Researcher: The target is a tyrosine specific protein phosphatases domain-containing protein from Pseudomonadota, possibly just one domain of it: MSISKVYFASRELAESLIGKPSIAVISITDPGTPEANLHANFEHVLRLAFYDAMPADEYLPAPMPGLFDYRMARQIATFVQDLHNSPNVVSMVVHCEYGVSRSAAVALFVEAYSGAPLISREFTGEANQWVVDQLSQLRPELDIDIPPANAAPERRATPRPT

The starting design is a 75-residue minibinder: MIDIYFRKLRNAKSFEEVAEILRELLDSIGKSKEFQQARVFIELLLDSISDSDEDYSLYANDLDHEFTVLESLMN

This is the structural model for those sequences.
């Protein structure tokens, strides 16, 4: 057993956490800015630098410096796969600057890959669609859905069941 | 009130007391968007302290900082 819970968070929150080996971190920062100052006791850290951006070309997306790309998608997938196949139980924290767009997109991927619950999933509606699209292309068998961006907090994702 | 929980946290003498107070706080704030970051922080803090072998007194200053961060997330 492996990834047991998934979180998405701001950089400030992630930098304030007391580190533990059972908490893995995917740390997303803007290109050219300092790495997040994470606690020393985090042992499983993947660091990526990409903008909260979409391709500029409305006809055909093209690579740009700092745009999320296929190589970063593979880094995420490999990191997540290695942890999920690990015998140790870990919680996954994905952070970006504001904990809204980039981290939500990657957290949705981690949820889809691992089957682990994504805490505050109802608040992932502003996830970066390009990041989700790239991860979906890498793993087309995964069904990664971004919930509606305007989902009200009072809205419960608890269908009256069957 | 929320300020009662932070008074209790700062007076706590053990990881077990801190964990109990944090769980009560977590129950009291629900799942609103307003407290989404606070909920994440509390759950991760609980994970971080759950299996600590260290003396509580060695962590007390770090925890006081964590409580201050949490308090700011809830304002």

Where do they meet?

Modeller: Every structure and binding effect I describe is computed rather than measured. The binder's third helix lies across a strand, a helix and neighbouring loops of the target. Binder Val40, Phe41 and Leu44 cover a largely hydrophobic patch that includes target Tyr7, Leu13, Leu17 and Val93. At one end, binder Lys33 and Gln36 meet target Phe123. At the other, binder Ser48 and the fourth helix meet target Ile18.

Researcher: In the first round, does changing binder Glu43 to Leu leave binding unchanged?

Modeller: No, predicted binding goes up. Both side chains rest against target Tyr7 from the third helix, but leucine probably suits the aromatic ring better than a carboxylate that prefers water. The gain comes even though binder Asp47 loses its hydrogen bond to target Ser91. This design becomes the incumbent, the best so far and the base for further substitutions.

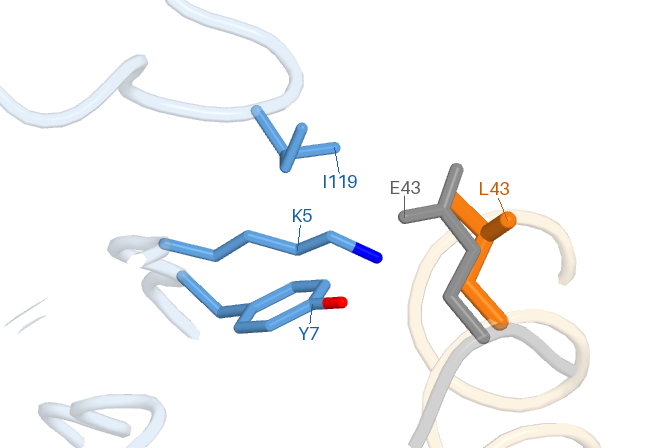
Binder Glu43 to Leu beside target Lys5, Tyr7 and Ile119, with the old side chain gray, the new one orange and target residues blue. Only one of the repeated predictions is pictured each time, with dashes for its possible hydrogen bonds; a bond that most other predictions lack is treated as absent in the text.

Researcher: Does Asn61 to Asp leave binding intact?

Modeller: Yes, it is predicted to be essentially untouched. Neither residue makes a lasting target contact from this spot in the fourth helix, so the added charge presumably has little to act on. Asn61 stays.

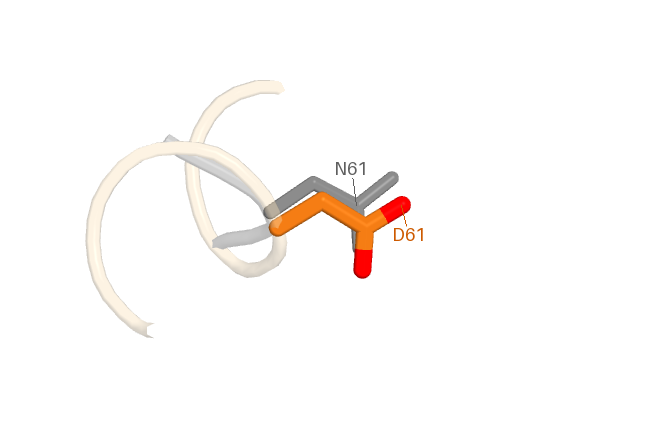
Binder Asn61 to Asp, with no target residue near enough to draw.

Researcher: Is the binder improved by Lys33 to Arg?

Modeller: It appears not; the prediction hardly changes. In the loop before the third helix, arginine does what lysine does, lying against target Phe123 and forming a salt bridge with target Glu126. Binder Gln37 picks up a contact with target Ala9, but the incumbent stands.

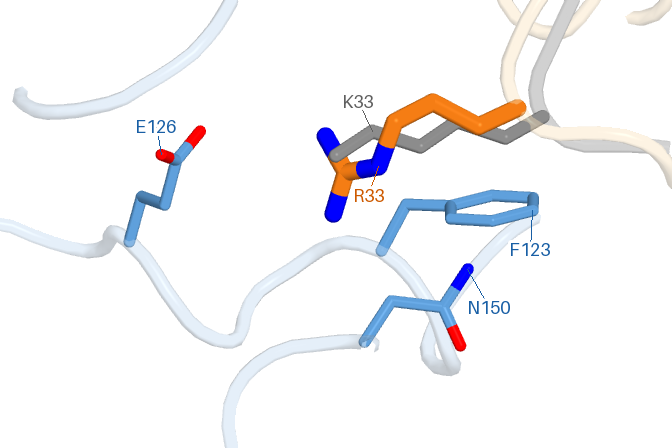
Binder Lys33 to Arg with target Phe123, Glu126 and Asn150.

Researcher: Does Lys33 to Tyr make it a better or a worse binder?

Modeller: Neither; modelled binding stays comparable. Tyrosine gives up the salt bridge to target Glu126, keeps the contact with target Phe123 and reaches target Pro153. Either the bridge is worth little or the new packing offsets its loss. Lys33 remains.

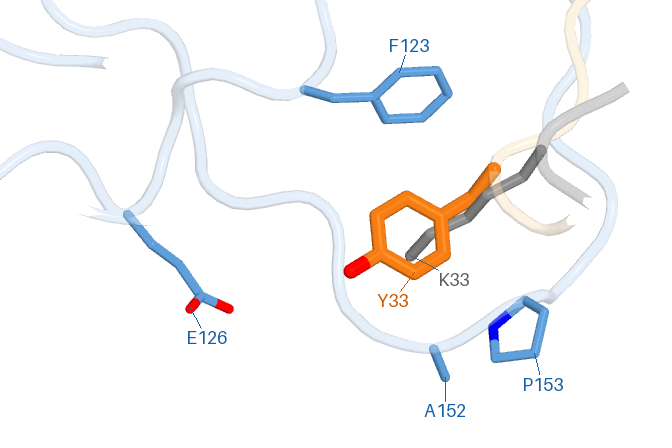
Binder Lys33 to Tyr with target Phe123, Glu126, Ala152 and Pro153.

Researcher: Is the variant with Gln37 to Tyr and Arg39 to Ser stronger or weaker than the incumbent?

Modeller: Far weaker, by prediction. In the third helix, Gln37 hydrogen-bonds to the backbone of target Ser10 and touches target Leu13; tyrosine trades both for a bond to the backbone of target Gly99. Arg39 grazes target Ile119 and Ser120, whereas the shorter serine holds no contact. Binder Gln36 also loses its packing against target Phe8 and Ser120. Either substitution could be responsible, and neither is kept.

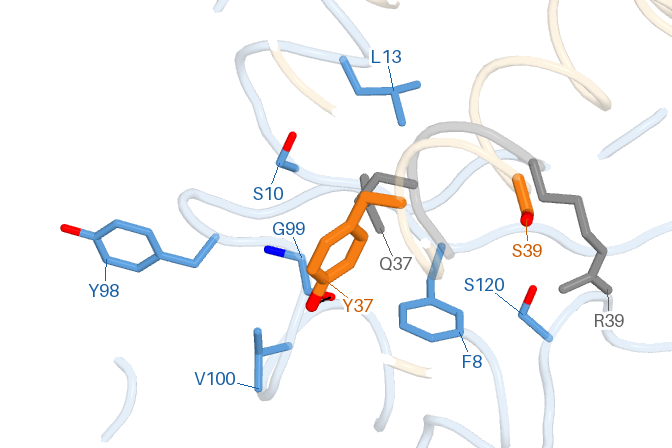
Binder Gln37 to Tyr and Arg39 to Ser with target Phe8, Ser10, Leu13, Gly99 and Ser120.

Researcher: Do Gln36 to Arg and Val40 to Ile together leave binding unchanged?

Modeller: No, computed binding goes up. Arginine retains glutamine's contacts with target Phe8, Ser120 and Phe123, and adds hydrogen bonds to the backbones of target Phe8 and Gly99. Its long side chain is well suited to reaching carbonyl oxygens. One helical turn along, isoleucine meets target Tyr7 and Leu13 as valine does, perhaps filling the space more fully. Their contributions cannot be separated, and both enter the incumbent.

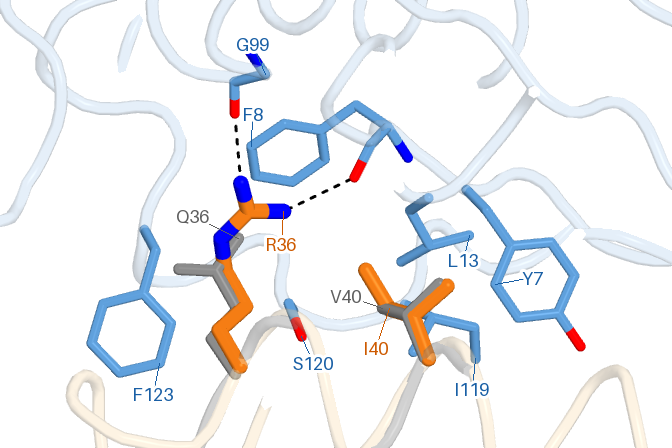
Binder Gln36 to Arg and Val40 to Ile with target Tyr7, Phe8, Leu13, Gly99, Ser120 and Phe123.

Researcher: Do Lys33 to Pro and Tyr59 to Phe leave binding intact?

Modeller: No, they are predicted to impair it. Proline still touches target Phe123 but cannot pair with target Glu126. In the fourth helix, phenylalanine loses tyrosine's faint contact with target Ile18. Since Tyr33 also lacks the salt bridge and is tolerated, proline's constraint on the loop or the change at 59 may matter more. The pair is dropped.

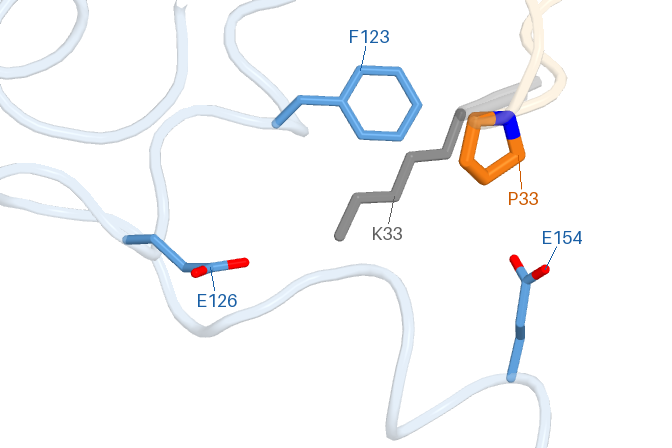
Binder Lys33 to Pro with target Phe123, Glu126 and Glu154.

Researcher: Is the binder improved by Leu45 to Ile?

Modeller: It appears not; modelled binding worsens. Leucine only brushes target Ile18, and isoleucine makes no stable contact. Binder Asp62 and Glu66 gain contacts with target Ile18, while binder Asp51 loses a salt bridge with target Lys20. A differently shaped side chain may alter how the third helix sits against the rest of the binder. Leu45 stays.

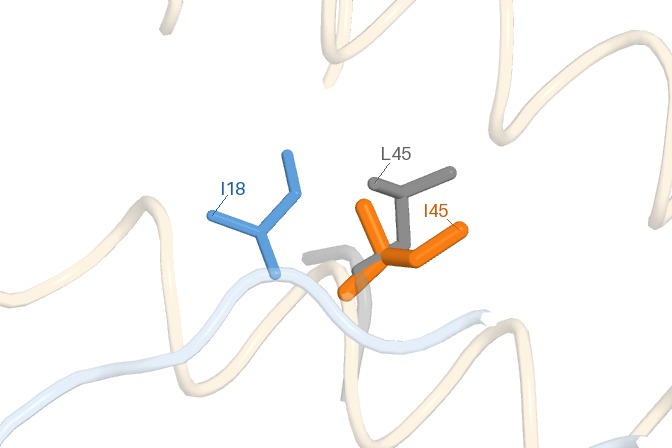
Binder Leu45 to Ile with target Ile18.

Researcher: Do Leu43 to Phe and Leu44 to Thr make a better or a worse binder?

Modeller: A much worse one, in the prediction. Phenylalanine keeps target Tyr7 and adds target Ile119. Leu44, however, spans target Tyr7, Leu17 and Val93, and the smaller, more polar threonine reaches only Tyr7. The salt bridges to target Glu126 and Lys20 also disappear. Poorer coverage of the hydrophobic patch is a plausible cause, though this round does not isolate it. Both leucines remain.

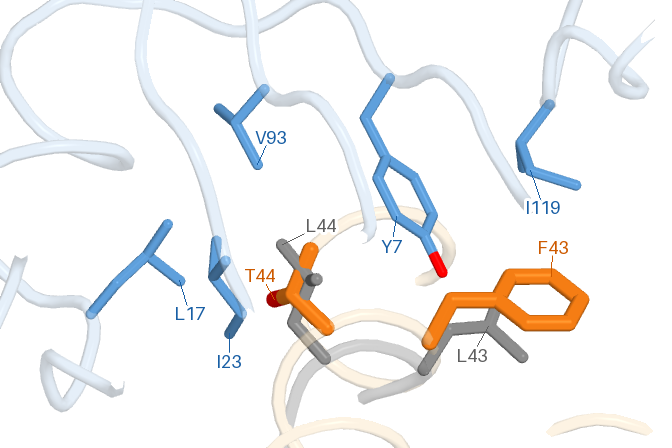
Binder Leu43 to Phe and Leu44 to Thr with target Tyr7, Leu17, Ile23, Val93 and Ile119.

Researcher: Is the Glu34 to Arg variant stronger or weaker than the incumbent?

Modeller: Neither; it is expected to be about on par. This loop position has no persistent target contact with either residue, which probably explains why reversing the charge does so little. Glu34 is retained.

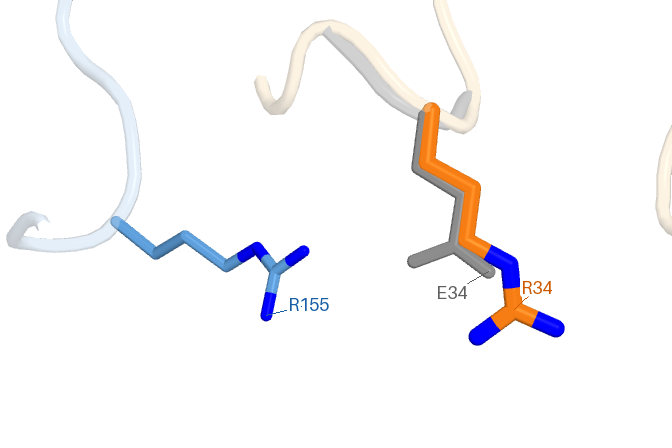
Binder Glu34 to Arg with target Arg155.

Researcher: Does Leu44 to Ala leave binding unchanged?

Modeller: No, predicted binding goes down sharply. Of target Tyr7, Leu17 and Val93, alanine touches only Leu17. Binder Lys33 loses its salt bridge and binder Gln37 its bond to the backbone of target Ser10, although binder Asp47 regains target Ser91. This single substitution shows that position 44 matters in its own right, probably because the patch needs hydrophobic bulk. The incumbent stands.

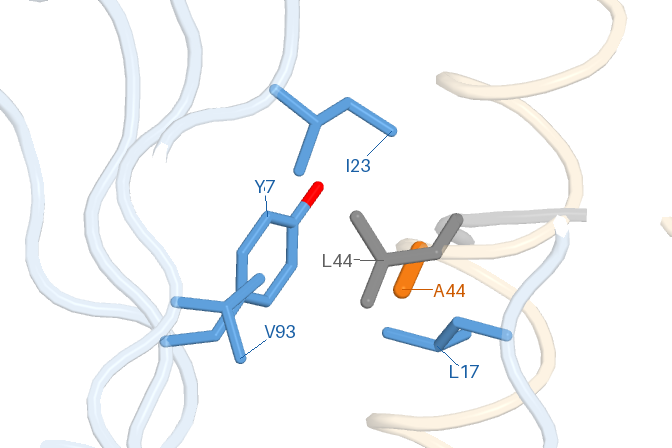
Binder Leu44 to Ala with target Tyr7, Leu17, Ile23 and Val93.

Researcher: Do Gln37 to Glu and Leu44 to Lys leave binding intact?

Modeller: No, computed binding is severely impaired. In the incumbent, Gln37 engages target Ser10 and Leu13 while Leu44 covers the hydrophobic patch. The variant cannot be placed reliably on the target, so its contacts are unknown. Burying lysine's charge is likely to be costly, but this pair alone cannot establish that. Neither is adopted.

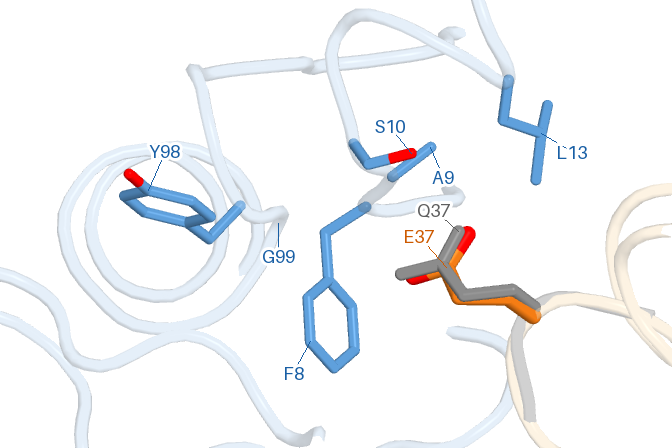
Binder Gln37 to Glu, laid onto the earlier design's pose, with target Phe8, Ala9, Ser10, Leu13, Tyr98 and Gly99.

Researcher: Is the binder improved by Asp47 to Glu?

Modeller: It appears so from the prediction. Late in the third helix, Asp47 holds target Lys20 through its own backbone. Glutamate keeps that bond and adds hydrogen bonds to target Tyr7 and Ser91, probably because one more methylene brings the carboxylate within reach of their hydroxyls. Binder Arg39 also gains a bond to target Ser120, and binder Ser48 settles against target Ile18 and bonds to its backbone. Glu47 joins the incumbent.

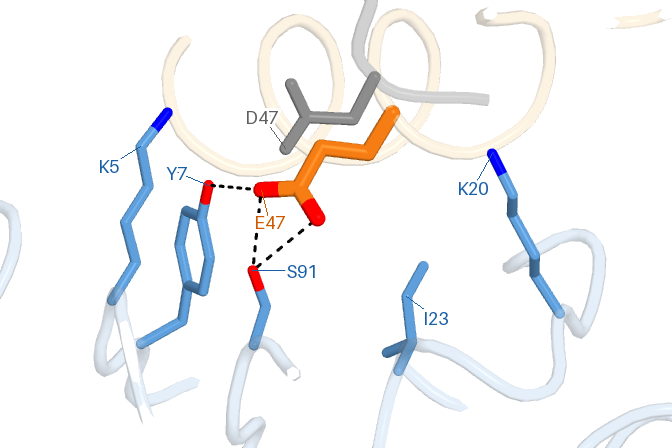
Binder Asp47 to Glu with target Lys5, Tyr7, Lys20, Ile23 and Ser91.

Researcher: Does Leu45 to Tyr give a better or a worse binder?

Modeller: A far worse binder, as modelled. Both residues merely skim target Ile18, so direct contact does not explain it. The losses lie elsewhere: binder Gln37 drops a bond to target Ser10, and binder Phe41 and Ser48 lose packing against target Ser16 and Ile18, respectively. As with isoleucine, I infer that leucine's shape helps seat the helix. Leu45 is kept.

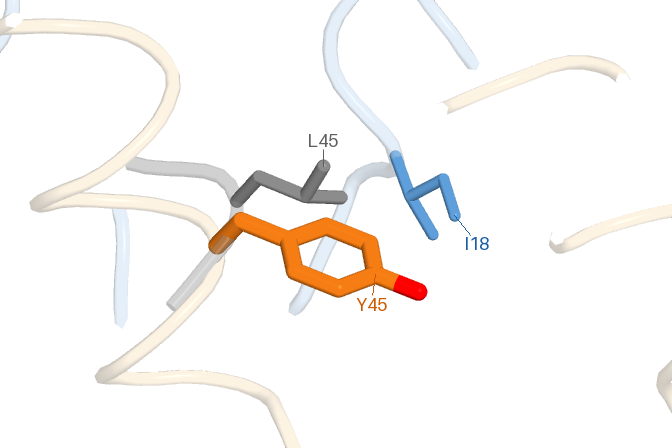
Binder Leu45 to Tyr with target Ile18.

Researcher: Is the Lys31 to Asn variant stronger or weaker than the incumbent?

Modeller: Neither; they are predicted to be about level. Lysine makes glancing contact with target Glu122 and Phe123 from the loop, while asparagine hydrogen-bonds to that glutamate. A bond at the rim may do little more than replace one with water. Lys31 stays.

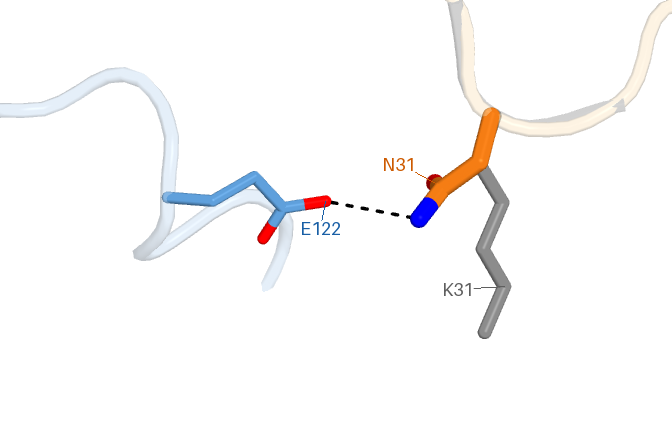
Binder Lys31 to Asn with target Glu122.

Researcher: Do Leu43 to Tyr and Glu47 to Tyr leave binding unchanged?

Modeller: No, computed binding falls steeply. Tyr43 keeps target Tyr7 and adds target Ile119. Tyr47 bonds to target Ser22 and lies against target Ile23, but gives up glutamate's bonds to target Tyr7 and Ser91. Binder Arg39 also loses its bond to target Ser120. The new contacts apparently cannot replace the old, though either ring could be the problem. Both are discarded.

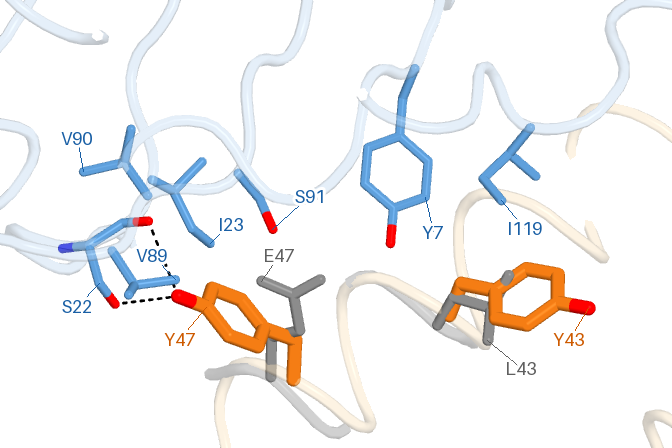
Binder Leu43 to Tyr and Glu47 to Tyr with target Tyr7, Ser22, Ile23, Ser91 and Ile119.

Researcher: Does Gln37 to Glu on its own leave binding intact?

Modeller: Yes, essentially untouched in the prediction. Glutamate has nearly glutamine's shape, and keeps the bonds to the side chain and backbone of target Ser10 along with the contact with target Leu13. A few contacts change elsewhere without net effect. This points to Lys44 as the likely cause in the earlier pair, although the incumbent has since changed. Gln37 remains.

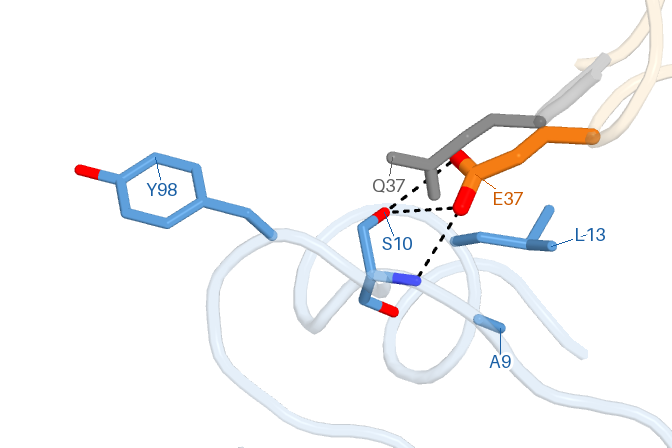
Binder Gln37 to Glu with target Ala9, Ser10, Leu13 and Tyr98.

Researcher: Is the binder improved by Arg39 to Val?

Modeller: It appears not; predicted binding worsens greatly. Valine loses arginine's hydrogen bond to target Ser120, and the binder shifts on the target. Binder Lys33 leaves target Phe123, binder Arg36 loses its bond to target Phe8, and binder Asp27 comes near the like charge of target Glu122. Arginine's reach may help fix the orientation, which would also fit the round containing Ser39. The incumbent stands.

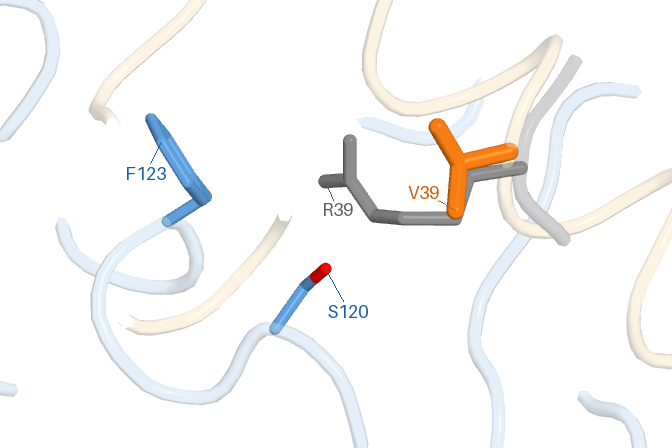
Binder Arg39 to Val with target Ser120 and Phe123.

Researcher: Which design is best overall?

Modeller: The one carrying Gln36 to Arg, Val40 to Ile, Glu43 to Leu and Asp47 to Glu, all in the third helix. It is predicted to bind far better than the start, with a confidently modelled interface: MIDIYFRKLRNAKSFEEVAEILRELLDSIGKSKEFRQARIFILLLLESISDSDEDYSLYANDLDHEFTVLESLMN

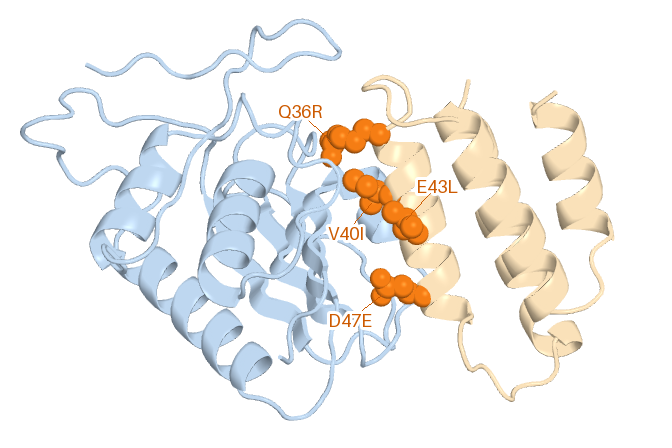
The whole final complex, with the target pale blue, the binder pale orange and side chains that differ from the start as orange spheres.

Researcher: What does this target want from a binder?

Modeller: The predictions favor a helix with a hydrophobic centre and long polar side chains at either end. Binder Ile40, Phe41, Leu43 and Leu44 cover the patch around target Tyr7, Leu13 and Leu17, with the clearest evidence for leucine at 43 and 44. At one end, binder Arg36 reaches the target backbone, binder Arg39 holds target Ser120, and glutamine or glutamate at 37 engages target Ser10. At the other, binder Glu47 links target Tyr7 and Ser91.

They argue against small or polar residues at binder position 44, valine at 39, and replacing Leu45 with isoleucine or tyrosine, even though it scarcely meets the target. Aromatic residues at 37, 43 and 47 are suspect, but appear only in paired substitutions. The single changes at binder positions 31, 33, 34 and 61 make little predicted difference, so the fit of the third helix deserves attention first.